Q: A lone tyrosine sits among the aliphatic and charged side chains of this largely helical site. Whose is it?

A: It belongs to the target, an ArsR/SmtB family metalloregulator transcription factor from Nicoliella spurrieriana. All structures and binding outcomes here are computed, with no measured affinities behind them.

Q: The target sequence is: MLSNINRLKILYLLDGQALSVNQIAEAIQLEQSAVSHQLKILRDFQLVNVNQVGKNKEYQVDDPHIFDIINEAVEHSDHVMRGVEHGK

The starting antibody Fv is: VH: EVQLVESGAEVKKPGSSVKVSCMASGGTFSTQSFSWVRQAPGQGLEWMGGIFPRSGGTNYAQKFQGRVTITADASTSTVYMELSSLRSEDTAVYYCARIEIVDSGFKITDILDVWGQGTTVTVSS VL: QSALTQPASLSGSPGQSITISCSGSSSDYRRIDYVSWYQQHPGKAPKLIIYDDTKRPSGVSDRLSGSKSGTTASLTISGLQAEDEADYYCSSNKYPRLSVFGGGTKLTVL

Predicted complex (target, then binder):
């Protein structure tokens, strides 16, 4: 589930905000259909909800504890990448 | 390469509205996003809101929600900020700035990499 | 949205190094992402000098460096010069959320 970089980016974007497919696609530079596919997977695993807001669907994260896990994974990844650049 | 040129200074009475324009040159306007940031005399920077023409969305700082409207006209490559119900506290320099969306591995963040020269709006009776 | 705390003013002598801090003032500061820094000379628009905590845009002097440790981001200016006298703002934001600016630090070079 969280090994897919695009799903991690989507979850990161949904931290504390609700976004449409078009907003997510704009942010991560993917086609709307690819974003919709990832959102369906995330919804099937009950990590995101969808609400109808006017003509648009907006997605958000149900459980804020997922962000603690994501933040730790992102912080660890940044540390390793910075170490690789310097440590060789 | 991208340049932002704002409209001229304005003097307004309390209770009126102001609409500031920001013309973008260079780059592809339809894919660029823009913010408005203001600065009262002797004060810090205050983000007002942004517009993302590709997705068509706007976001406003809660302080300005209901008073600010940001729009874009792709045919003229111009972004507008309209602030209504002006008060003396709205006296400030209003900057437009380009939002660059930065994809840094897992994180997607915004930076303001190009700024207009600023528009002074003075609200006095 | 998180508040970012900066010292209101700092001063240094030519040739010294000085560090400007930027920290969250709430329990959710650990969620602050990459930090950007902006420099503003009197009467001028702000200019981006650091993004993604440590990266310099093209044309920004290597005397300016950014770092982050724990919940505090730092901007360090080495070899302080008169031209470094300006206001400095840290910022943290996430698309398409509003930008959060620190209160700004007035740097005086004596």
């Amino acid at each position: 589930m969280l090994s897919n970089i695009n799903r991690l980016k989507i979850l990161y974007l949904l931290d504390g905000q609700a976004l449409s497919v078009n907003q997510i696609a704009e942010a991560i530079q993917l086609e709307q259909s690819a974003v919709s596919h990832q959102l369906k997977i995330l919804r099937d695993f009950q990590l995101v909800n969808v609400n109808q807001v006017g003509k648009n669907k907006e997605y958000q994260v149900d459980d804020p504890h997922i962000f603690d896990i994501i933040n730790e994974a992102v912080e660890h990844s940044d540390h390793v990448m910075r170490g690789v650049e310097h440590g060789k | 390469e991208v340049q932002l040129v704002e409209s001229g200074a304005e003097v307004k009475k309390p209770g009126s509205s102001v609409k500031v324009s920001c013309m973008a040159s260079g780059g592809t306007f339809s894919t660029q996003s823009f913010s408005w940031v203001r600065q009262a005399p002797g004060q810090g920077l205050e983000w007002m809101g942004g517009i993302f023409p590709r997705s068509g969305g706007t976001n406003y700082a809660q302080k300005f929600q209901g008073r600010v409207t940001i729009t874009a006209d792709a045919s003229t490559s111009t972004v507008y900020m309209e602030l209504s119900s002006l008060r003396s506290e709205d006296t400030a320099v209003y900057y437009c700035a380009r939002i660059e969306i930065v994809d840094s591995g897992f994180k997607i963040t915004d930076i303001l990499d190009v700024w207009g020269q600023g528009t002074t709006v003075t609200v006095s009776s | 949205q998180s508040a970012l705390t900066q010292p209101a003013s700092l001063s240094g002598s030519p040739g010294q190094s000085i560090t400007i801090s930027c920290s969250g003032s709430s329990s959710d500061y650990r969620r602050i992402d990459y930090v950007s820094w902006y420099q503003q000379h009197p009467g001028k628009a702000p200019k981006l000098i650091i993004y993604d905590d440590t990266k310099r845009p093209s044309g920004v002097s290597d005397r300016l460096s950014g770092s982050k440790s724990g919940t505090t981001a730092s901007l360090t200016i080495s070899g302080l010069q008169a031209e470094d006298e300006a206001d400095y703002y840290c910022s943290s934001n996430k698309y398409p959320r509003l930008s959060v600016f620190g209160g700004g630090t007035k740097l005086t070079v004596l």

How are residues named?

A: Numbering is sequential along each chain, not by an antibody scheme. Binder residues are marked VH or VL; unmarked ones are the target's.

Q: The first candidate combines VH S55H, VH F106L and VL D53Y. What do the original residues touch?

A: VH S55 meets N22 and Q23 and hydrogen-bonds to E26. VH F106, in CDR-H3, rests against I5, L8, V74 and S77, and VL D53 forms a salt bridge with R82. The predicted effect is negative, and no reliable pose emerges. Histidine may crowd the serine's site, and tyrosine cannot keep the charge pair.

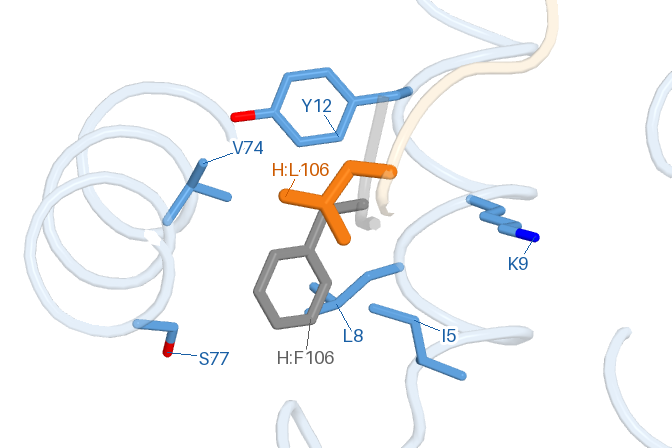
VH F106L near I5, L8 and V74, with the old side chain gray, the new one orange and target residues blue. Here and below, any dashes link polar atoms that lie close in one sampled model; the description keeps to bonds found in a majority of the models.

Q: What about VH F52L, VH G105S, VH K107D and VL Y95I?

A: VH F52 contacts E26, VH G105 grazes I5 and K9, and VH K107 lies against Y12 and V74. VL Y95, in CDR-L3, touches L13 and A27 and hydrogen-bonds with Q17, Q23 and E26. This set has a negative predicted effect, with the binding mode unresolved. Isoleucine lacks tyrosine's ring and hydroxyl, one plausible cause among several.

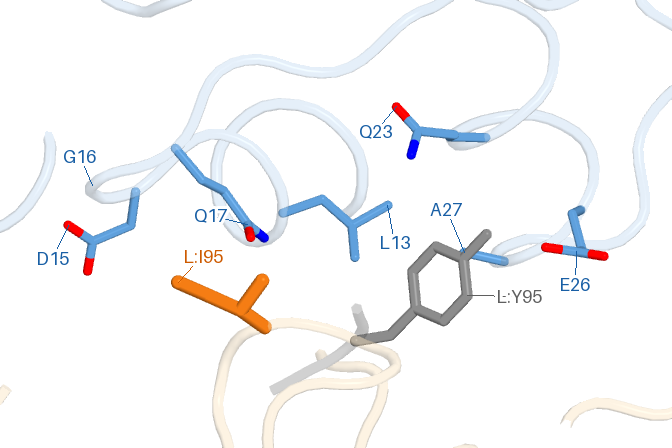
VL Y95I overlaid on the earlier pose, near L13, Q23 and E26.

Q: And VH F106V, VH I111V and VL I32R?

A: Only VH F106 has regular contacts, at the mostly hydrophobic patch around L8. The predicted effect is positive, making this the incumbent, the best design so far. Valine keeps the same partners, VL R32 reaches N71 and E75, and VH K107 gains a salt bridge with E75. Positive charge probably suits this acidic stretch, though no substitution is isolated.

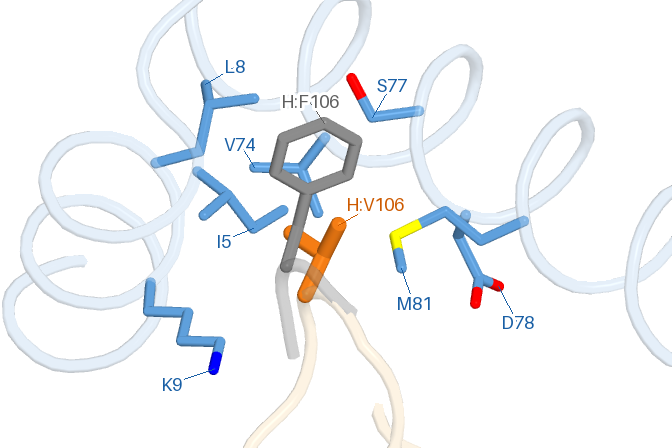
VH F106V beside I5, L8, V74 and S77.

Q: What happens with VH R54L and VL P96N?

A: VH R54, in CDR-H2, touches E26 and hydrogen-bonds to Q29, while VL P96 leans on L19. The pair's predicted effect is strongly negative, and the Fv cannot be placed with confidence. Leucine offers neither charge nor hydrogen bonding to those polar neighbors, but either substitution could be responsible.

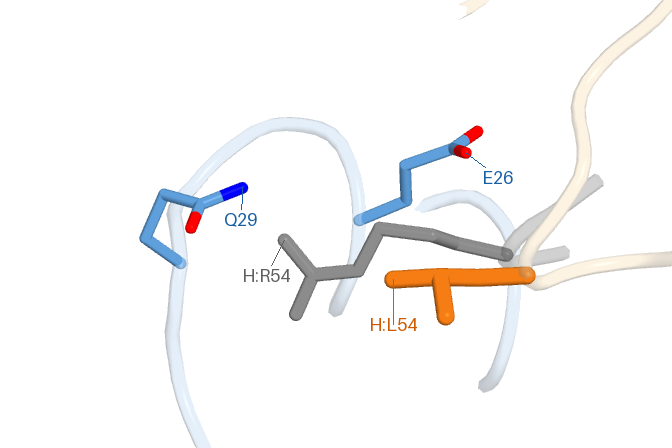
VH R54L overlaid on the earlier pose, beside E26 and Q29.

Q: How do VH G57S and VH I101L fare?

A: VH G57 has no regular partner, and VH I101 touches E26. The predicted effect is neutral, so the incumbent stays. Serine brushes Q23 and leucine keeps E26. VH R54 gains a backbone hydrogen bond to E26 while VH K107 loses a salt bridge with D78, perhaps an even trade.

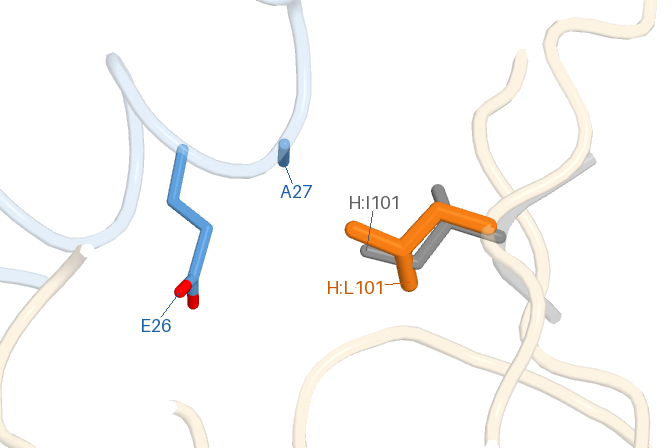
VH I101L next to E26 and A27.

Q: Suppose VH G57S comes with VH T31K?

A: Neither original residue consistently meets the target. The predicted effect comes out positive, and both are carried forward. VH S57 settles against Q23, where a small polar side chain seems apt. VH K31 makes no lasting contact, so any contribution from it is unexplained.

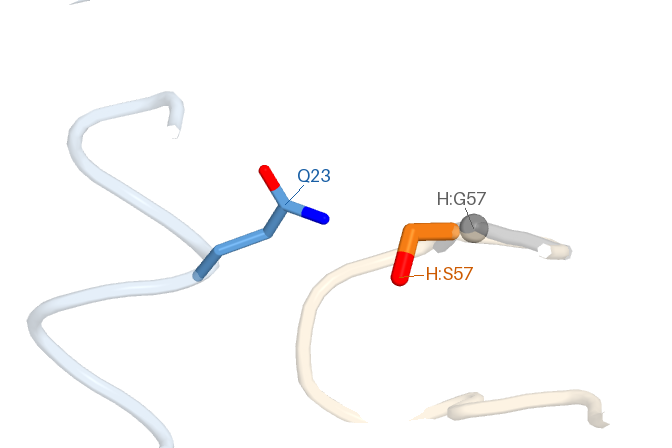
VH G57S beside Q23.

Q: What of VH K107F, VH I108W, VL K94W and VL Y95L?

A: VH K107 pairs with E75 and D78, and VH I108 nestles among K9, L13, A27 and I28. VL K94 hydrogen-bonds to the backbone of Y12 and D15, and VL Y95 spans L13 to E26. Together they have a strongly negative predicted effect and yield no trustworthy complex. Bulky rings probably crowd the interface center while several polar bonds disappear.

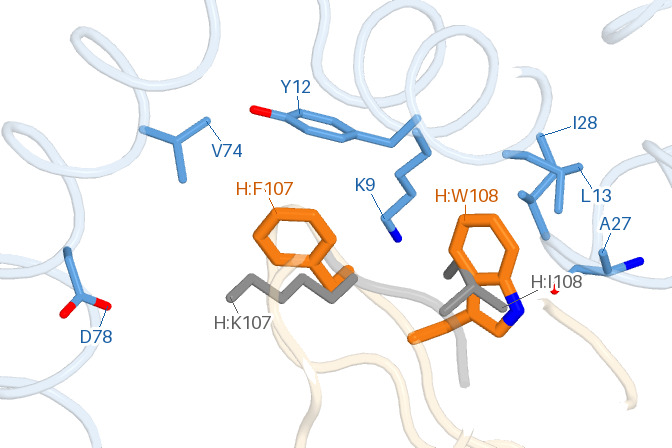
VH I108W and VH K107F near Y12, L13, I28 and D78.

Q: And VH F52K, VH D103H, VH K107R and VL D52E?

A: VH F52 touches E26, VH D103 forms a salt bridge with K9, VH K107 has its acidic partners plus Y12 and V74, and VL D52 makes a backbone hydrogen bond with R82. Here the predicted effect is negative. The pose shifts: VH K52 still meets E26, but VH H103 loses K9, VH R107 keeps only Y12, and VL E52 disengages. The lost salt bridges are a likely cost.

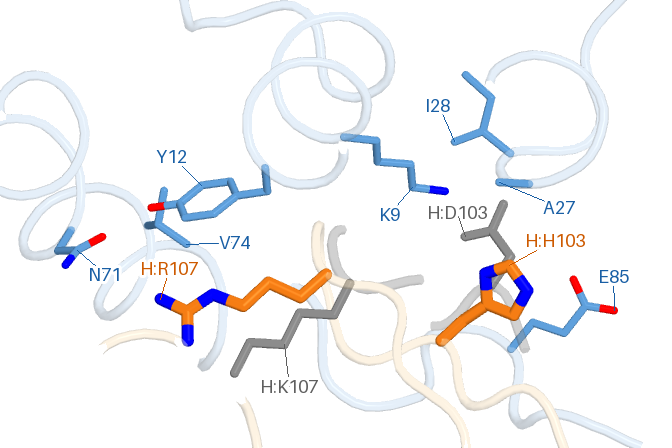
VH K107R and VH D103H near K9, Y12 and V74.

Q: What follows from VH I101A with VL D53Y?

A: VH I101 contacts E26, and VL D53 now only skims R82. A negative effect is predicted. Alanine merely grazes Q29, tyrosine finds no partner, and the Fv moves, pulling VH S55 off N22 and Q23. Alanine may be too short to brace against E26.

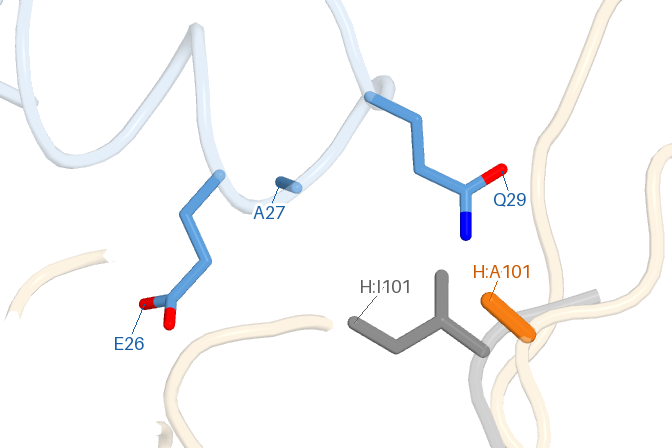
VH I101A near E26, A27 and Q29.

Q: How about VH F52Y, VH G56D, VL P96N and VL R97T?

A: VH F52 lies against E26, VH G56 has no partner, VL P96 touches L19, and VL R97 brushes Q17. The predicted effect is positive, and this becomes the incumbent. Tyrosine keeps E26 and aspartate stays free. VL N96 retains L19 and hydrogen-bonds to Q17, which VL T97 also contacts, while VH R54 loosens from E26. Compact polar residues appear to suit this target loop, and the earlier setback with VL P96N may owe more to VH R54L.

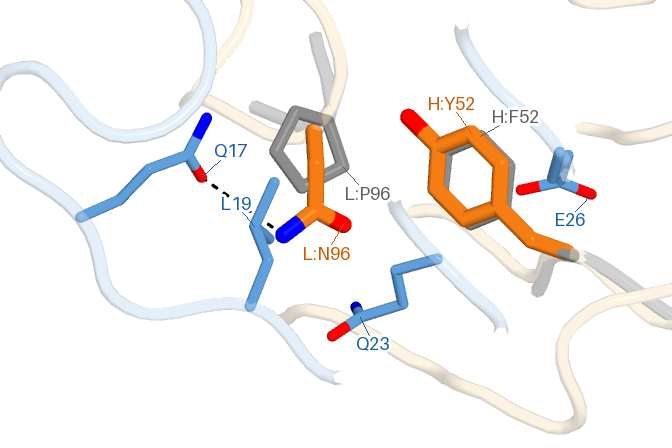
VL P96N and VH F52Y with Q17, L19, Q23 and E26.

Q: What do VH I101L, VH D110I and VL Y29V do?

A: Of the originals, only VH I101 regularly touches the target, at E26. Their predicted effect is negative. Leucine keeps that contact and the other two gain none, but VH I108 loses I28 and VL K94 loses its hydrogen bond to Y12. The loops may be subtly reshaped.

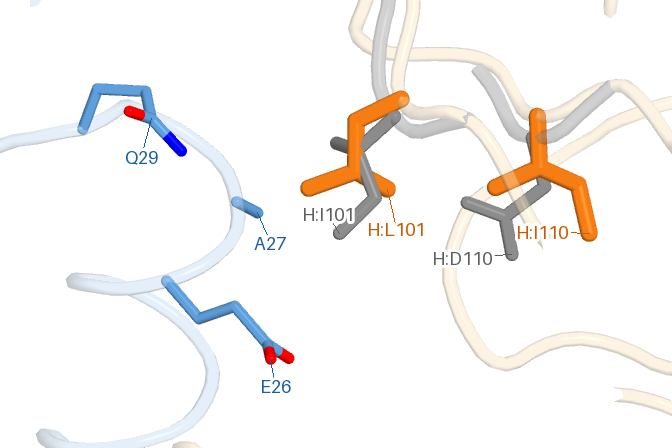
VH I101L and VH D110I, with E26, A27 and Q29.

Q: And VH I101L with VH S30N?

A: VH S30 has no partner, while VH I101 meets E26. For this pair, the predicted effect is negative. Asparagine stays free, leucine holds E26 and VH R54 regains it, yet VH I108 again loses I28. Leucine may disturb CDR-H3 in this background, although it was part of a neutral candidate earlier.

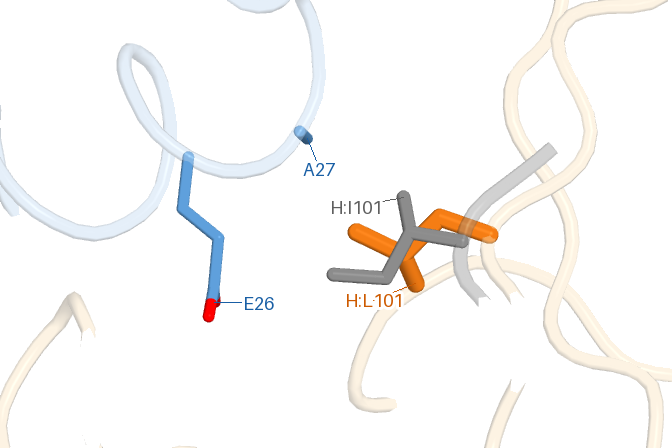
VH I101L beside E26 and A27.

Q: What about VH R54K, VH S57D and VH D103E?

A: VH R54 skims E26, VH S57 rests against and hydrogen-bonds to Q23, and VH D103 pairs with K9. The trio carries a negative predicted effect. Lysine contacts E26, aspartate keeps the hydrogen bond with less packing, and glutamate preserves the salt bridge. These contacts do little to explain the decline.

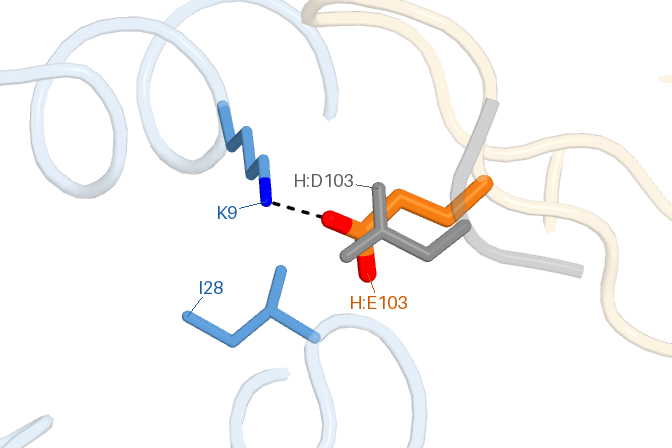
VH D103E near K9 and I28.

Q: And VH G105V, VL Y34G, VL D52E and VL T54K?

A: VH G105 sits close to I5 and K9. VL Y34 hydrogen-bonds to D78, VL D52 has its backbone bond with R82, and VL T54 touches H86. The predicted effect is sharply negative, with no dependable pose. Valine may not fit the glycine's space, and removing the tyrosine forfeits its bond to D78.

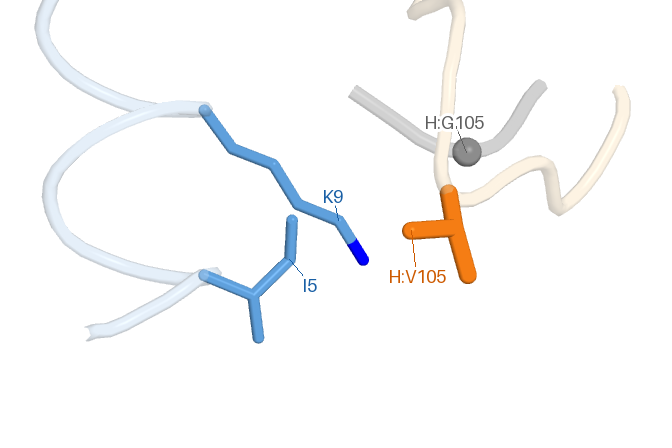
VH G105V overlaid on the earlier pose, near I5 and K9.

Q: How does VH R54L do with VH K107V?

A: VH R54 lightly touches E26, and VH K107 lies along Y12. A strongly negative effect is predicted, leaving the placement uncertain. Both substitutions remove positive charge near acidic surfaces, which may matter even without salt bridges.

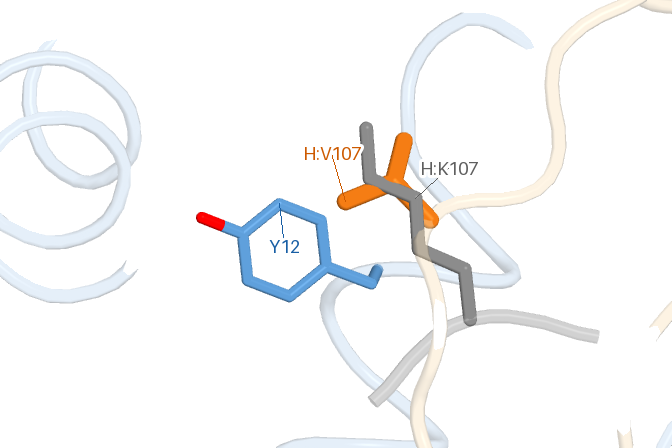
VH K107V beside Y12.

Q: Which design is best overall?

A: The incumbent, whose predicted binding is far better than the start's, with a moderately confident interface. It carries VH T31K, F52Y, G56D, G57S, F106V and I111V, plus VL I32R, P96N and R97T.

Its sequence is: VH: EVQLVESGAEVKKPGSSVKVSCMASGGTFSKQSFSWVRQAPGQGLEWMGGIYPRSDSTNYAQKFQGRVTITADASTSTVYMELSSLRSEDTAVYYCARIEIVDSGVKITDVLDVWGQGTTVTVSS VL: QSALTQPASLSGSPGQSITISCSGSSSDYRRRDYVSWYQQHPGKAPKLIIYDDTKRPSGVSDRLSGSKSGTTASLTISGLQAEDEADYYCSSNKYNTLSVFGGGTKLTVL

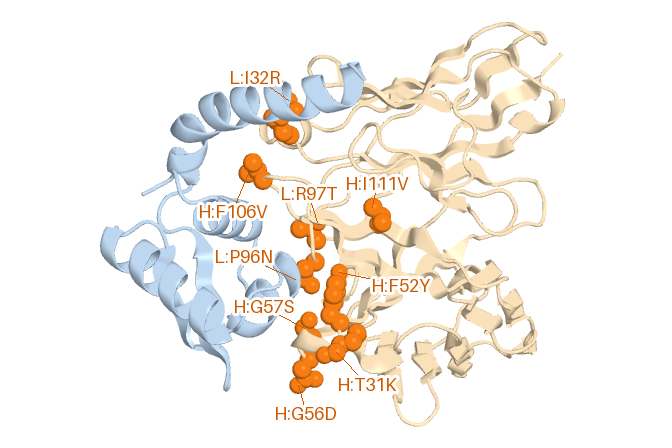
The final complex, with the target pale blue, the binder pale orange and side chains differing from the start as orange spheres.

Q: What does this target want from a binder?

A: The predictions favor a hydrophobic center: VH V106 against L8, Y12 and V74, VH I108 against L13, A27 and I28, and VH K107's long side chain along Y12. VL K94 and VL Y95 add hydrogen bonds. Around E26 they favor an aromatic at VH 52, isoleucine at VH 101 and arginine at VH 54, with small polar residues at VH 55 and 57 facing Q23 and at VL 96 and 97 facing Q17. Elsewhere, VH D103 pairs with K9, VL R32 with E75 and VL D53 with R82, while VL Y34 hydrogen-bonds to D78.

They disfavor crowding the center, replacing VH K107 or VL Y95, putting leucine at VH 54, and removing the acids that face K9 and R82. Since substitutions always come in groups, each single-position preference remains an inference.